The binder covers a patch of loops and helices on a probable molybdenum cofactor guanylyltransferase from Archaea, a surface that mixes arginines with acidic, polar and hydrophobic side chains. The binder is an 85-residue minibinder. All structures and binding effects here are computed, not measured.

Target: MIGAVLAGGRGRRFGGDKLLFRISGKPLLLYTIERLEQAEKIDEIVLVASKENAEKLRDFGHDVVVDELMIGPMGGIFTALSLGDAFVVAGDMPLLVPEFIDFIVERFEEAKKPACVPRWSNGYLEPLHAAYSSSFRDFLEERIKSRNYAINQAIRESDACYIEIEKLPEGWRESFFNVNTREDLRRLTPLRTRDNPDTLR

Starting binder: QEFRFLTEEDEERLKAYMKELYAEYVEYFGEEGAFGPDGSLSDEFLRYMADKFLDYYERNYGFLDEDDEEEFKEAIRAYLEEQYL

Backbone model:
Amino acid sequence: MIGAVLAGGRGRRFGGDKLLFRISGKPLLLYTIERLEQAEKIDEIVLVASKENAEKLRDFGHDVVVDELMIGPMGGIFTALSLGDAFVVAGDMPLLVPEFIDFIVERFEEAKKPACVPRWSNGYLEPLHAAYSSSFRDFLEERIKSRNYAINQAIRESDACYIEIEKLPEGWRESFFNVNTREDLRRLTPLRTRDNPDTLR
Amino acid sequence: QEFRFLTEEDEERLKAYMKELYAEYVEYFGEEGAFGPDGSLSDEFLRYMADKFLDYYERNYGFLDEDDEEEFKEAIRAYLEEQYL
Repeated sequence: MIGAVLAGGRGRRFGGDKLLFRISGKPLLLYTIERLEQAEKIDEIVLVASKENAEKLRDFGHDVVVDELMIGPMGGIFTALSLGDAFVVAGDMPLLVPEFIDFIVERFEEAKKPACVPRWSNGYLEPLHAAYSSSFRDFLEERIKSRNYAINQAIRESDACYIEIEKLPEGWRESFFNVNTREDLRRLTPLRTRDNPDTLR
Repeated sequence: QEFRFLTEEDEERLKAYMKELYAEYVEYFGEEGAFGPDGSLSDEFLRYMADKFLDYYERNYGFLDEDDEEEFKEAIRAYLEEQYL
């Protein structure tokens, strides 16, 4: 399956290009890409860029496609699905769990539904950590024409498959972590008190 | 309704998310990190929450223009002050 990384966000609140911001010498986007590369069900990675950042993204070693819609995540998903079925992630998710990605892709392949989307018990969806059929693109096209850009509504109005997050290993929930703020960067530092190989507690 | 950009159902989900974000912020930065010396909410905490909520909105609904973004930030600030002050 294609792994599509949405990298066309505006970045206004982060003070520049968030995805190129370096954490321990490595761009944030590269953390996301490297985690996605570890998923066994992902055969090819594609970066979904804006016109403004597409050239900067070509150096990451994967094909780049341009989202020309500039409407939010729906535009990025719509662009990715022109290439086929895709597992879609945001570019700011440095803690992706490869086993969880493979689980979702397997459930998507078994269900044969337009989408397979993680869902919290309160009904909140994870649309930027989900599998989509290329057929879902036609569904999105109709919504784009009517300026209905809410991807969560599009999923709920489709015949989607849902993955109940609370029924899965709790350690998989870190897969949803995304970097929006400088405070989020502190969560990327491993806790050392229990991982020190020279001392045990 | 406190957030005109959201459905009532999504507004309730956002409020539940706010409680989780507060608990998480306090775990990493302490309660004193969320409040200034006069007992008001700290600017750092307010910026953190606003950025998280704008990301929540944009991931689900698409991009806000600059004026709507500022209106949303003001609603978030008002809600947080009501909850924690």

Each design alters the best design so far, and swaps carry forward only if predicted binding improves.

## Position 33

Does G to S at position 33 make binding tighter, looser or the same? Tighter, by prediction, and the swap stays. Neither side chain at this binder loop position makes steady contact with the target, so contacts don't explain the gain.

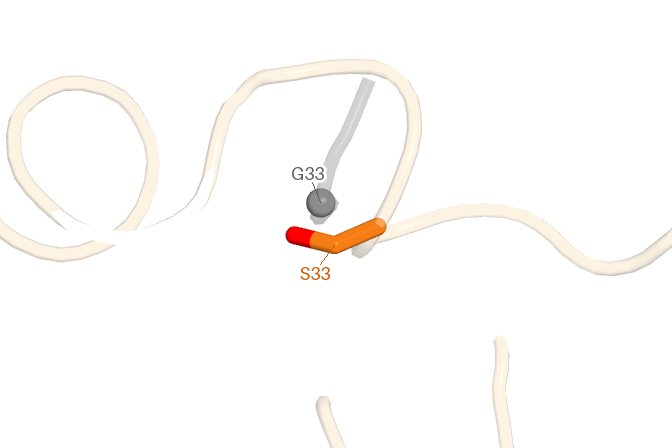
G to S at position 33 has no target residue close enough to draw; close-ups show old side chains gray, new ones orange and target residues blue. Here and below, any dashes link polar atoms that lie close in one sampled model; some don't hold up in repeat predictions, and the text doesn't count them.

## Positions 51 and 55

Should we expect weaker binding from D to Q at position 51 with D to L at position 55? Yes, far weaker, with no reliable modelled placement. In the binder's second helix, D51 rests against target R13 and T181, while D55 hydrogen-bonds to target N178 and N180. Leucine cannot make those side-chain bonds, though either swap could be responsible.

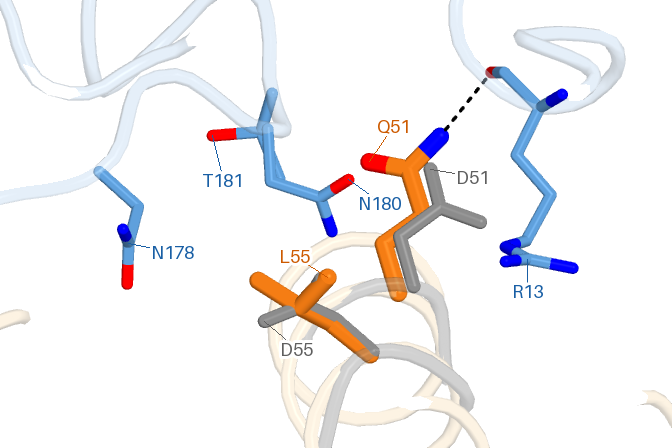
D to Q at position 51 and D to L at position 55, with target R13, N178, N180 and T181.

## Positions 24 and 51

Which way does affinity move with E to T at position 24 and D to V at position 51? Upward, in the prediction, and both swaps stay. In the first helix, T24 gives up the glutamate's salt bridge to target R187. V51 keeps contact with target R13 and T181 and adds N180. A compact, uncharged side chain may fit better there, but neither swap is tested alone.

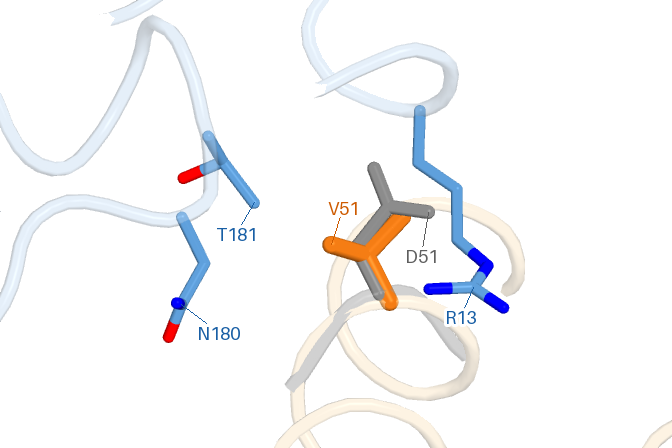
D to V at position 51, with target R13, N180 and T181.

## Position 59

Is R to I at position 59 preferable to the best design so far? No, predicted binding is much weaker. In the second helix, isoleucine keeps the arginine's contact with target L128 and adds P127, but binder R13 loses its packing against target N122 and Y124. The positive charge may matter: in the starting design, R59 pairs with target D92.

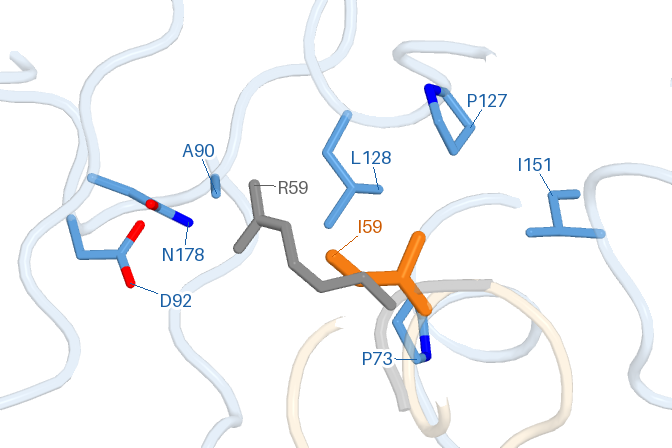
R to I at position 59, with target D92, P127, L128 and neighbours.

## Positions 60 and 61

Do N to E at position 60 and Y to T at position 61 increase binding, decrease it or leave it unchanged? They decrease it sharply in the model. In the second helix, N60 hydrogen-bonds to target Y124 and, backbone to backbone, I151. E60 trades these for a hydrogen bond to target N152 and a salt bridge to R156. T61 only grazes target A150, where tyrosine packs. The binder shifts, and the new bonds apparently fail to compensate.

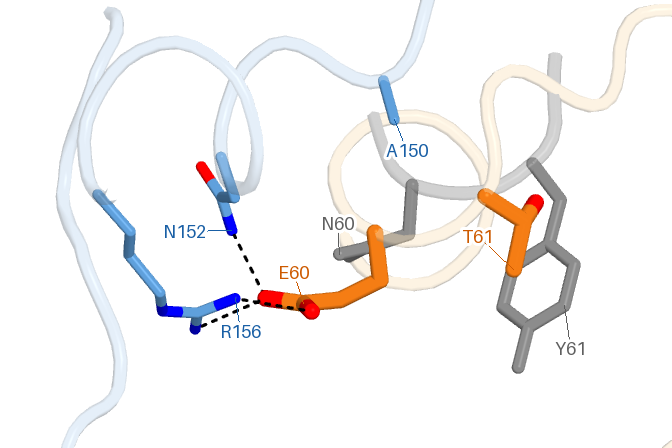
N to E at position 60 and Y to T at position 61, with target A150, N152 and R156, and the old binder laid onto the new pose.

## Positions 47 and 63

Does R to D at position 47 with F to H at position 63 bind worse? Yes, far worse by prediction. R47, in the second helix, forms a salt bridge with target E183; aspartate has the opposite charge and makes no steady contact. In a binder loop, F63 lies against target M70, I71 and G72, whereas histidine just brushes I71. The two effects cannot be separated here.

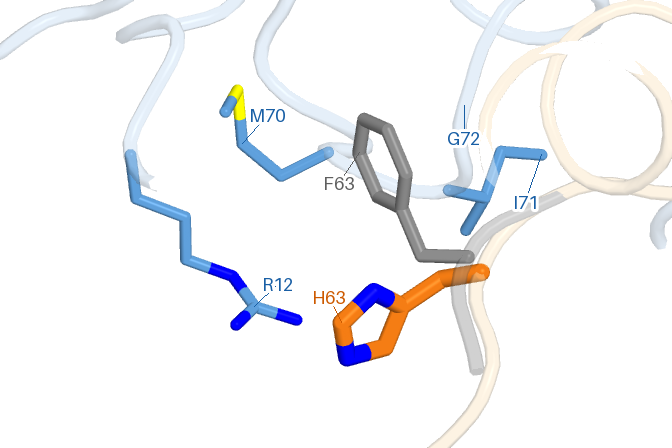
F to H at position 63, with target R12, M70, I71 and G72.

## Positions 28 and 52

What is the verdict on Y to F at position 28 with K to F at position 52? Much looser predicted binding, with no dependable pose. Y28, in the first helix, leans on target R186 and loses only a hydroxyl. K52, in the second, hydrogen-bonds to target N180 and forms a salt bridge with D184. Phenylalanine can do neither, making that swap the likelier cause.

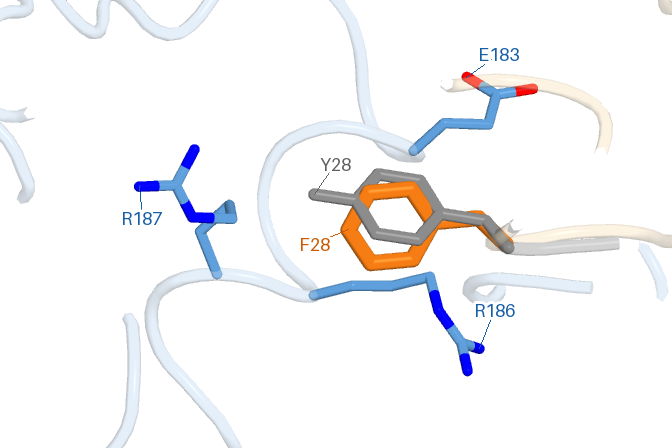
Y to F at position 28, laid onto the earlier pose, with target E183, R186 and R187.

## Position 29

Would one expect F to Q at position 29 to weaken binding? No, comparable binding is expected, and F29 stays. At this first-helix position, glutamine keeps the packing against target E183 and R186 and adds a hydrogen bond to R186. The aromatic ring seems dispensable.

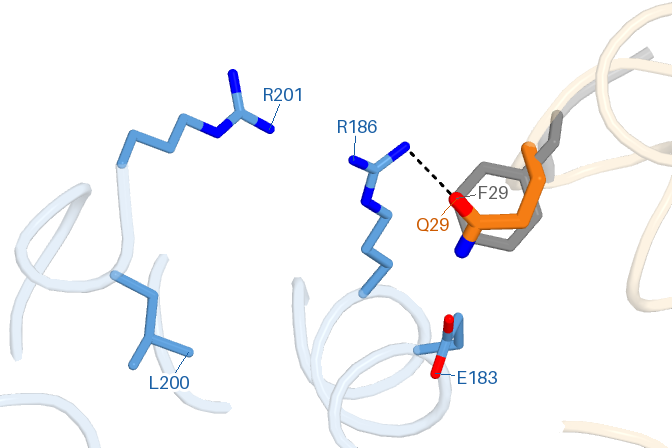
F to Q at position 29, with target E183, R186, L200 and R201.

## Position 52

Where does affinity go with K to F at position 52 alone? Steeply downward in the model, again without a reliable pose. This swap is enough by itself, suggesting that the lysine's bonds to target N180 and D184 matter, or that a ring does not fit there.

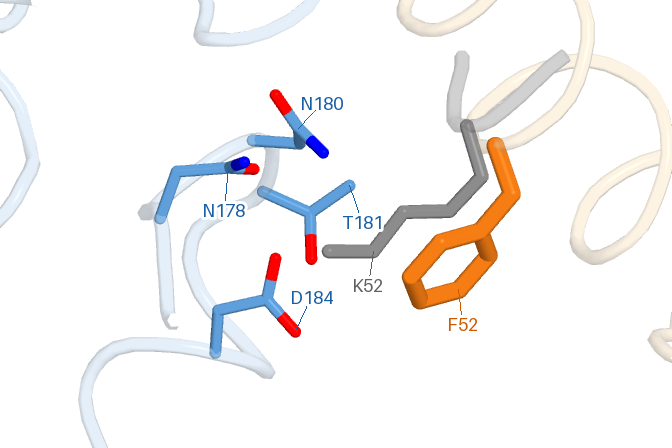
K to F at position 52, with target N178, N180, T181 and D184.

## Positions 47 and 59

Would R to H at position 47 with R to F at position 59 be preferred? No, the best design so far is predicted to bind far better. H47 loses the salt bridge to target E183, instead touching N180, T181 and the backbone of target R13. F59 reaches beyond target L128 to P73, P127, I151 and N152. But the binder shifts, pulling its F29 off target E183 and R186. More local contact need not mean a better interface.

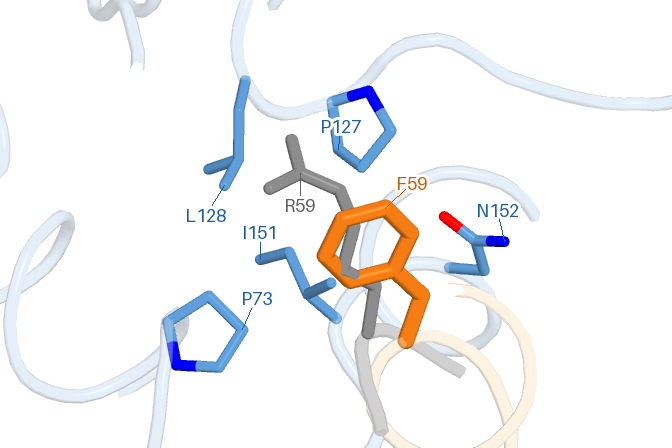
R to F at position 59, with target P73, P127, L128, I151 and N152, and the old binder laid onto the new pose.

## Glutamate at 29

Is binding increased, decreased or unchanged by F to E at position 29? Increased, by prediction, and the swap stays. Packing against target E183 and R186 gives way to a salt bridge with R186, while binder T24 and Y48 gain contact with target R187. Since similarly sized glutamine gives no gain, the negative charge probably makes the difference.

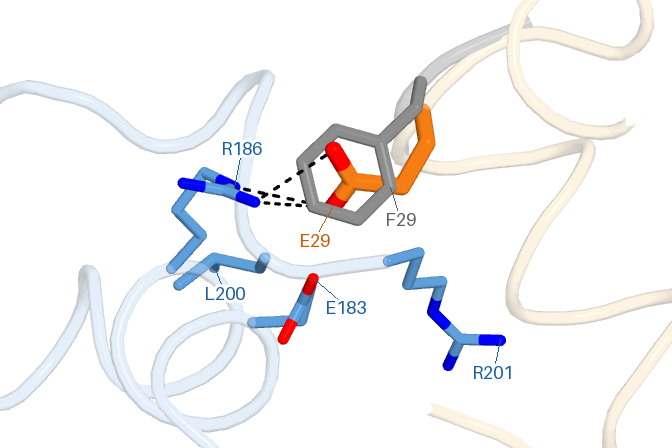
F to E at position 29, with target E183, R186, L200 and R201.

## Positions 28 and 59

Is a design with Y to A at position 28 and R to Y at position 59 a worse binder? Yes, much worse in the model, which cannot place it confidently. Alanine removes the ring now resting on target R187, and tyrosine replaces the charged side chain beside target L128. Either could contribute.

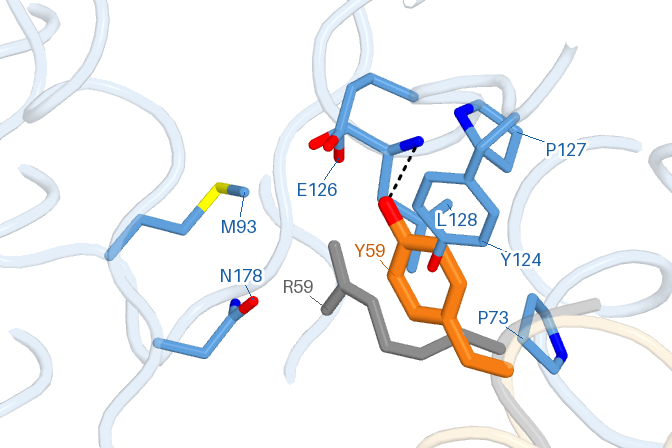
R to Y at position 59, with target Y124, P127, L128, N178 and neighbours.

## Positions 24 and 55

Is binding tighter, looser or the same with T to W at position 24 and D to Y at position 55? Looser, by prediction. W24 extends from target R187 to F177, N196 and P197. Y55 still touches target N180 and removes a negative charge near D92, but loses the hydrogen bonds to N178 and N180. Binder Y48 also lets go of target R187. These losses may outweigh the added packing.

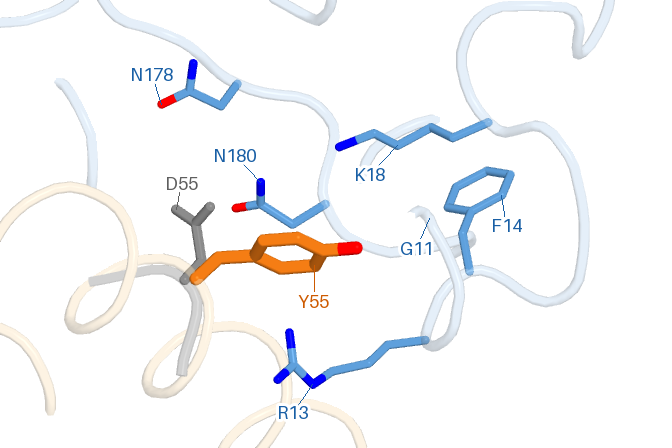
D to Y at position 55, with target R13, N178, N180 and neighbours.

## Position 63

Should F to D at position 63 be expected to bind less well? No, about equal binding is expected, and F63 stays. Aspartate loses the packing on target M70, I71 and G72 and the backbone bond to I71, only skimming G72 and P73, while the binder's first helix rearranges its contacts. The ring appears unnecessary, which casts suspicion on position 47 in the earlier pairing with histidine at 63.

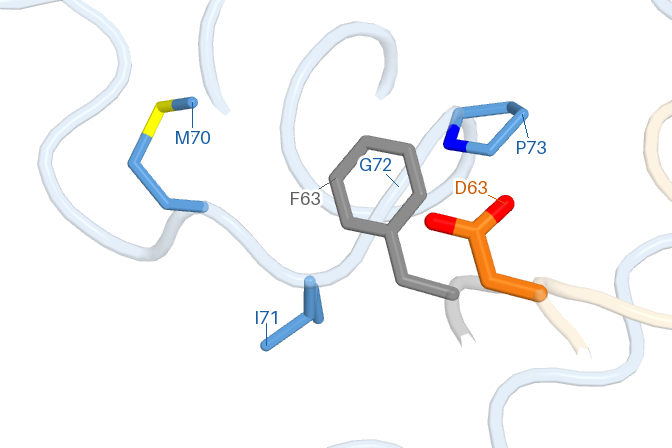
F to D at position 63, with target M70, I71, G72 and P73.

## Phenylalanine at 59

Which way does R to F at position 59 alone move affinity? Far downward in the prediction, with no trustworthy pose. Like isoleucine and tyrosine, phenylalanine lacks the arginine's charge and flexibility, which may be what the site beside target L128 and D92 needs.

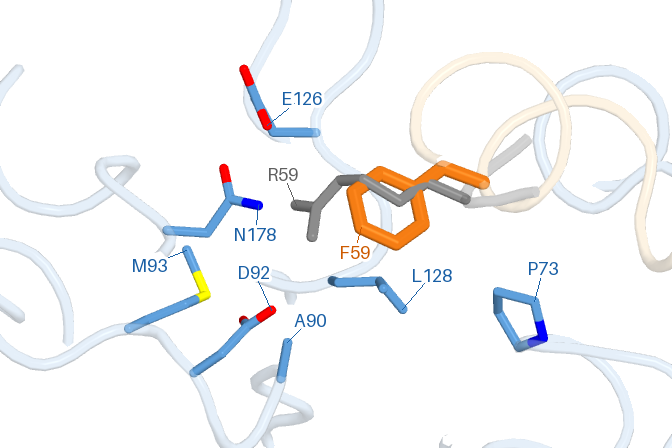
R to F at position 59, laid onto the earlier pose, with target D92, L128, N178 and neighbours.

## What this target wants

The best design carries G to S at position 33, E to T at position 24, D to V at position 51 and F to E at position 29. It is predicted to bind far better than the start, with a confidently modelled interface.

Final binder: QEFRFLTEEDEERLKAYMKELYATYVEYEGEESAFGPDGSLSDEFLRYMAVKFLDYYERNYGFLDEDDEEEFKEAIRAYLEEQYL

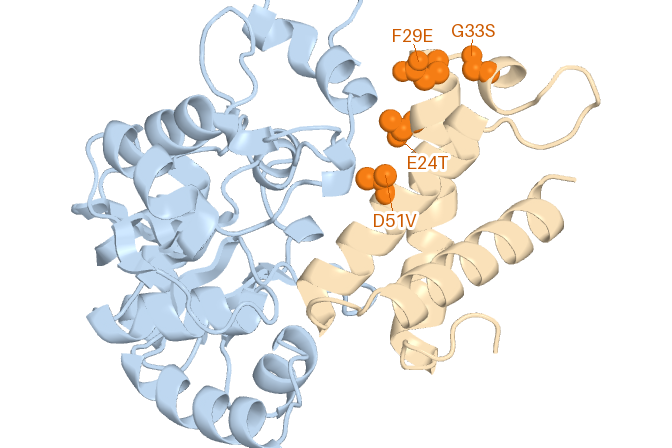
The final complex shows the target pale blue, the binder pale orange and changed side chains as orange spheres.

The predictions favor matched charges and hydrogen bonds, largely along the binder's second helix. The clearest evidence supports lysine at 52, facing target N180 and D184, arginine at 59, beside target L128, and glutamate at 29, facing target R186.

Paired swaps give weaker support for binder R47 opposite target E183, D55 bonding to target N178 and N180, and N60 and Y61 against target Y124 and A150. The same goes for compact V51 by target T181, and T24 and Y28 by target R187. Serine at 33 is favored without a clear reason, and position 63 tolerates losing its ring.

The predictions argue against phenylalanine at 52, hydrophobic replacements at 59, and giving up polar bonds merely to add packing.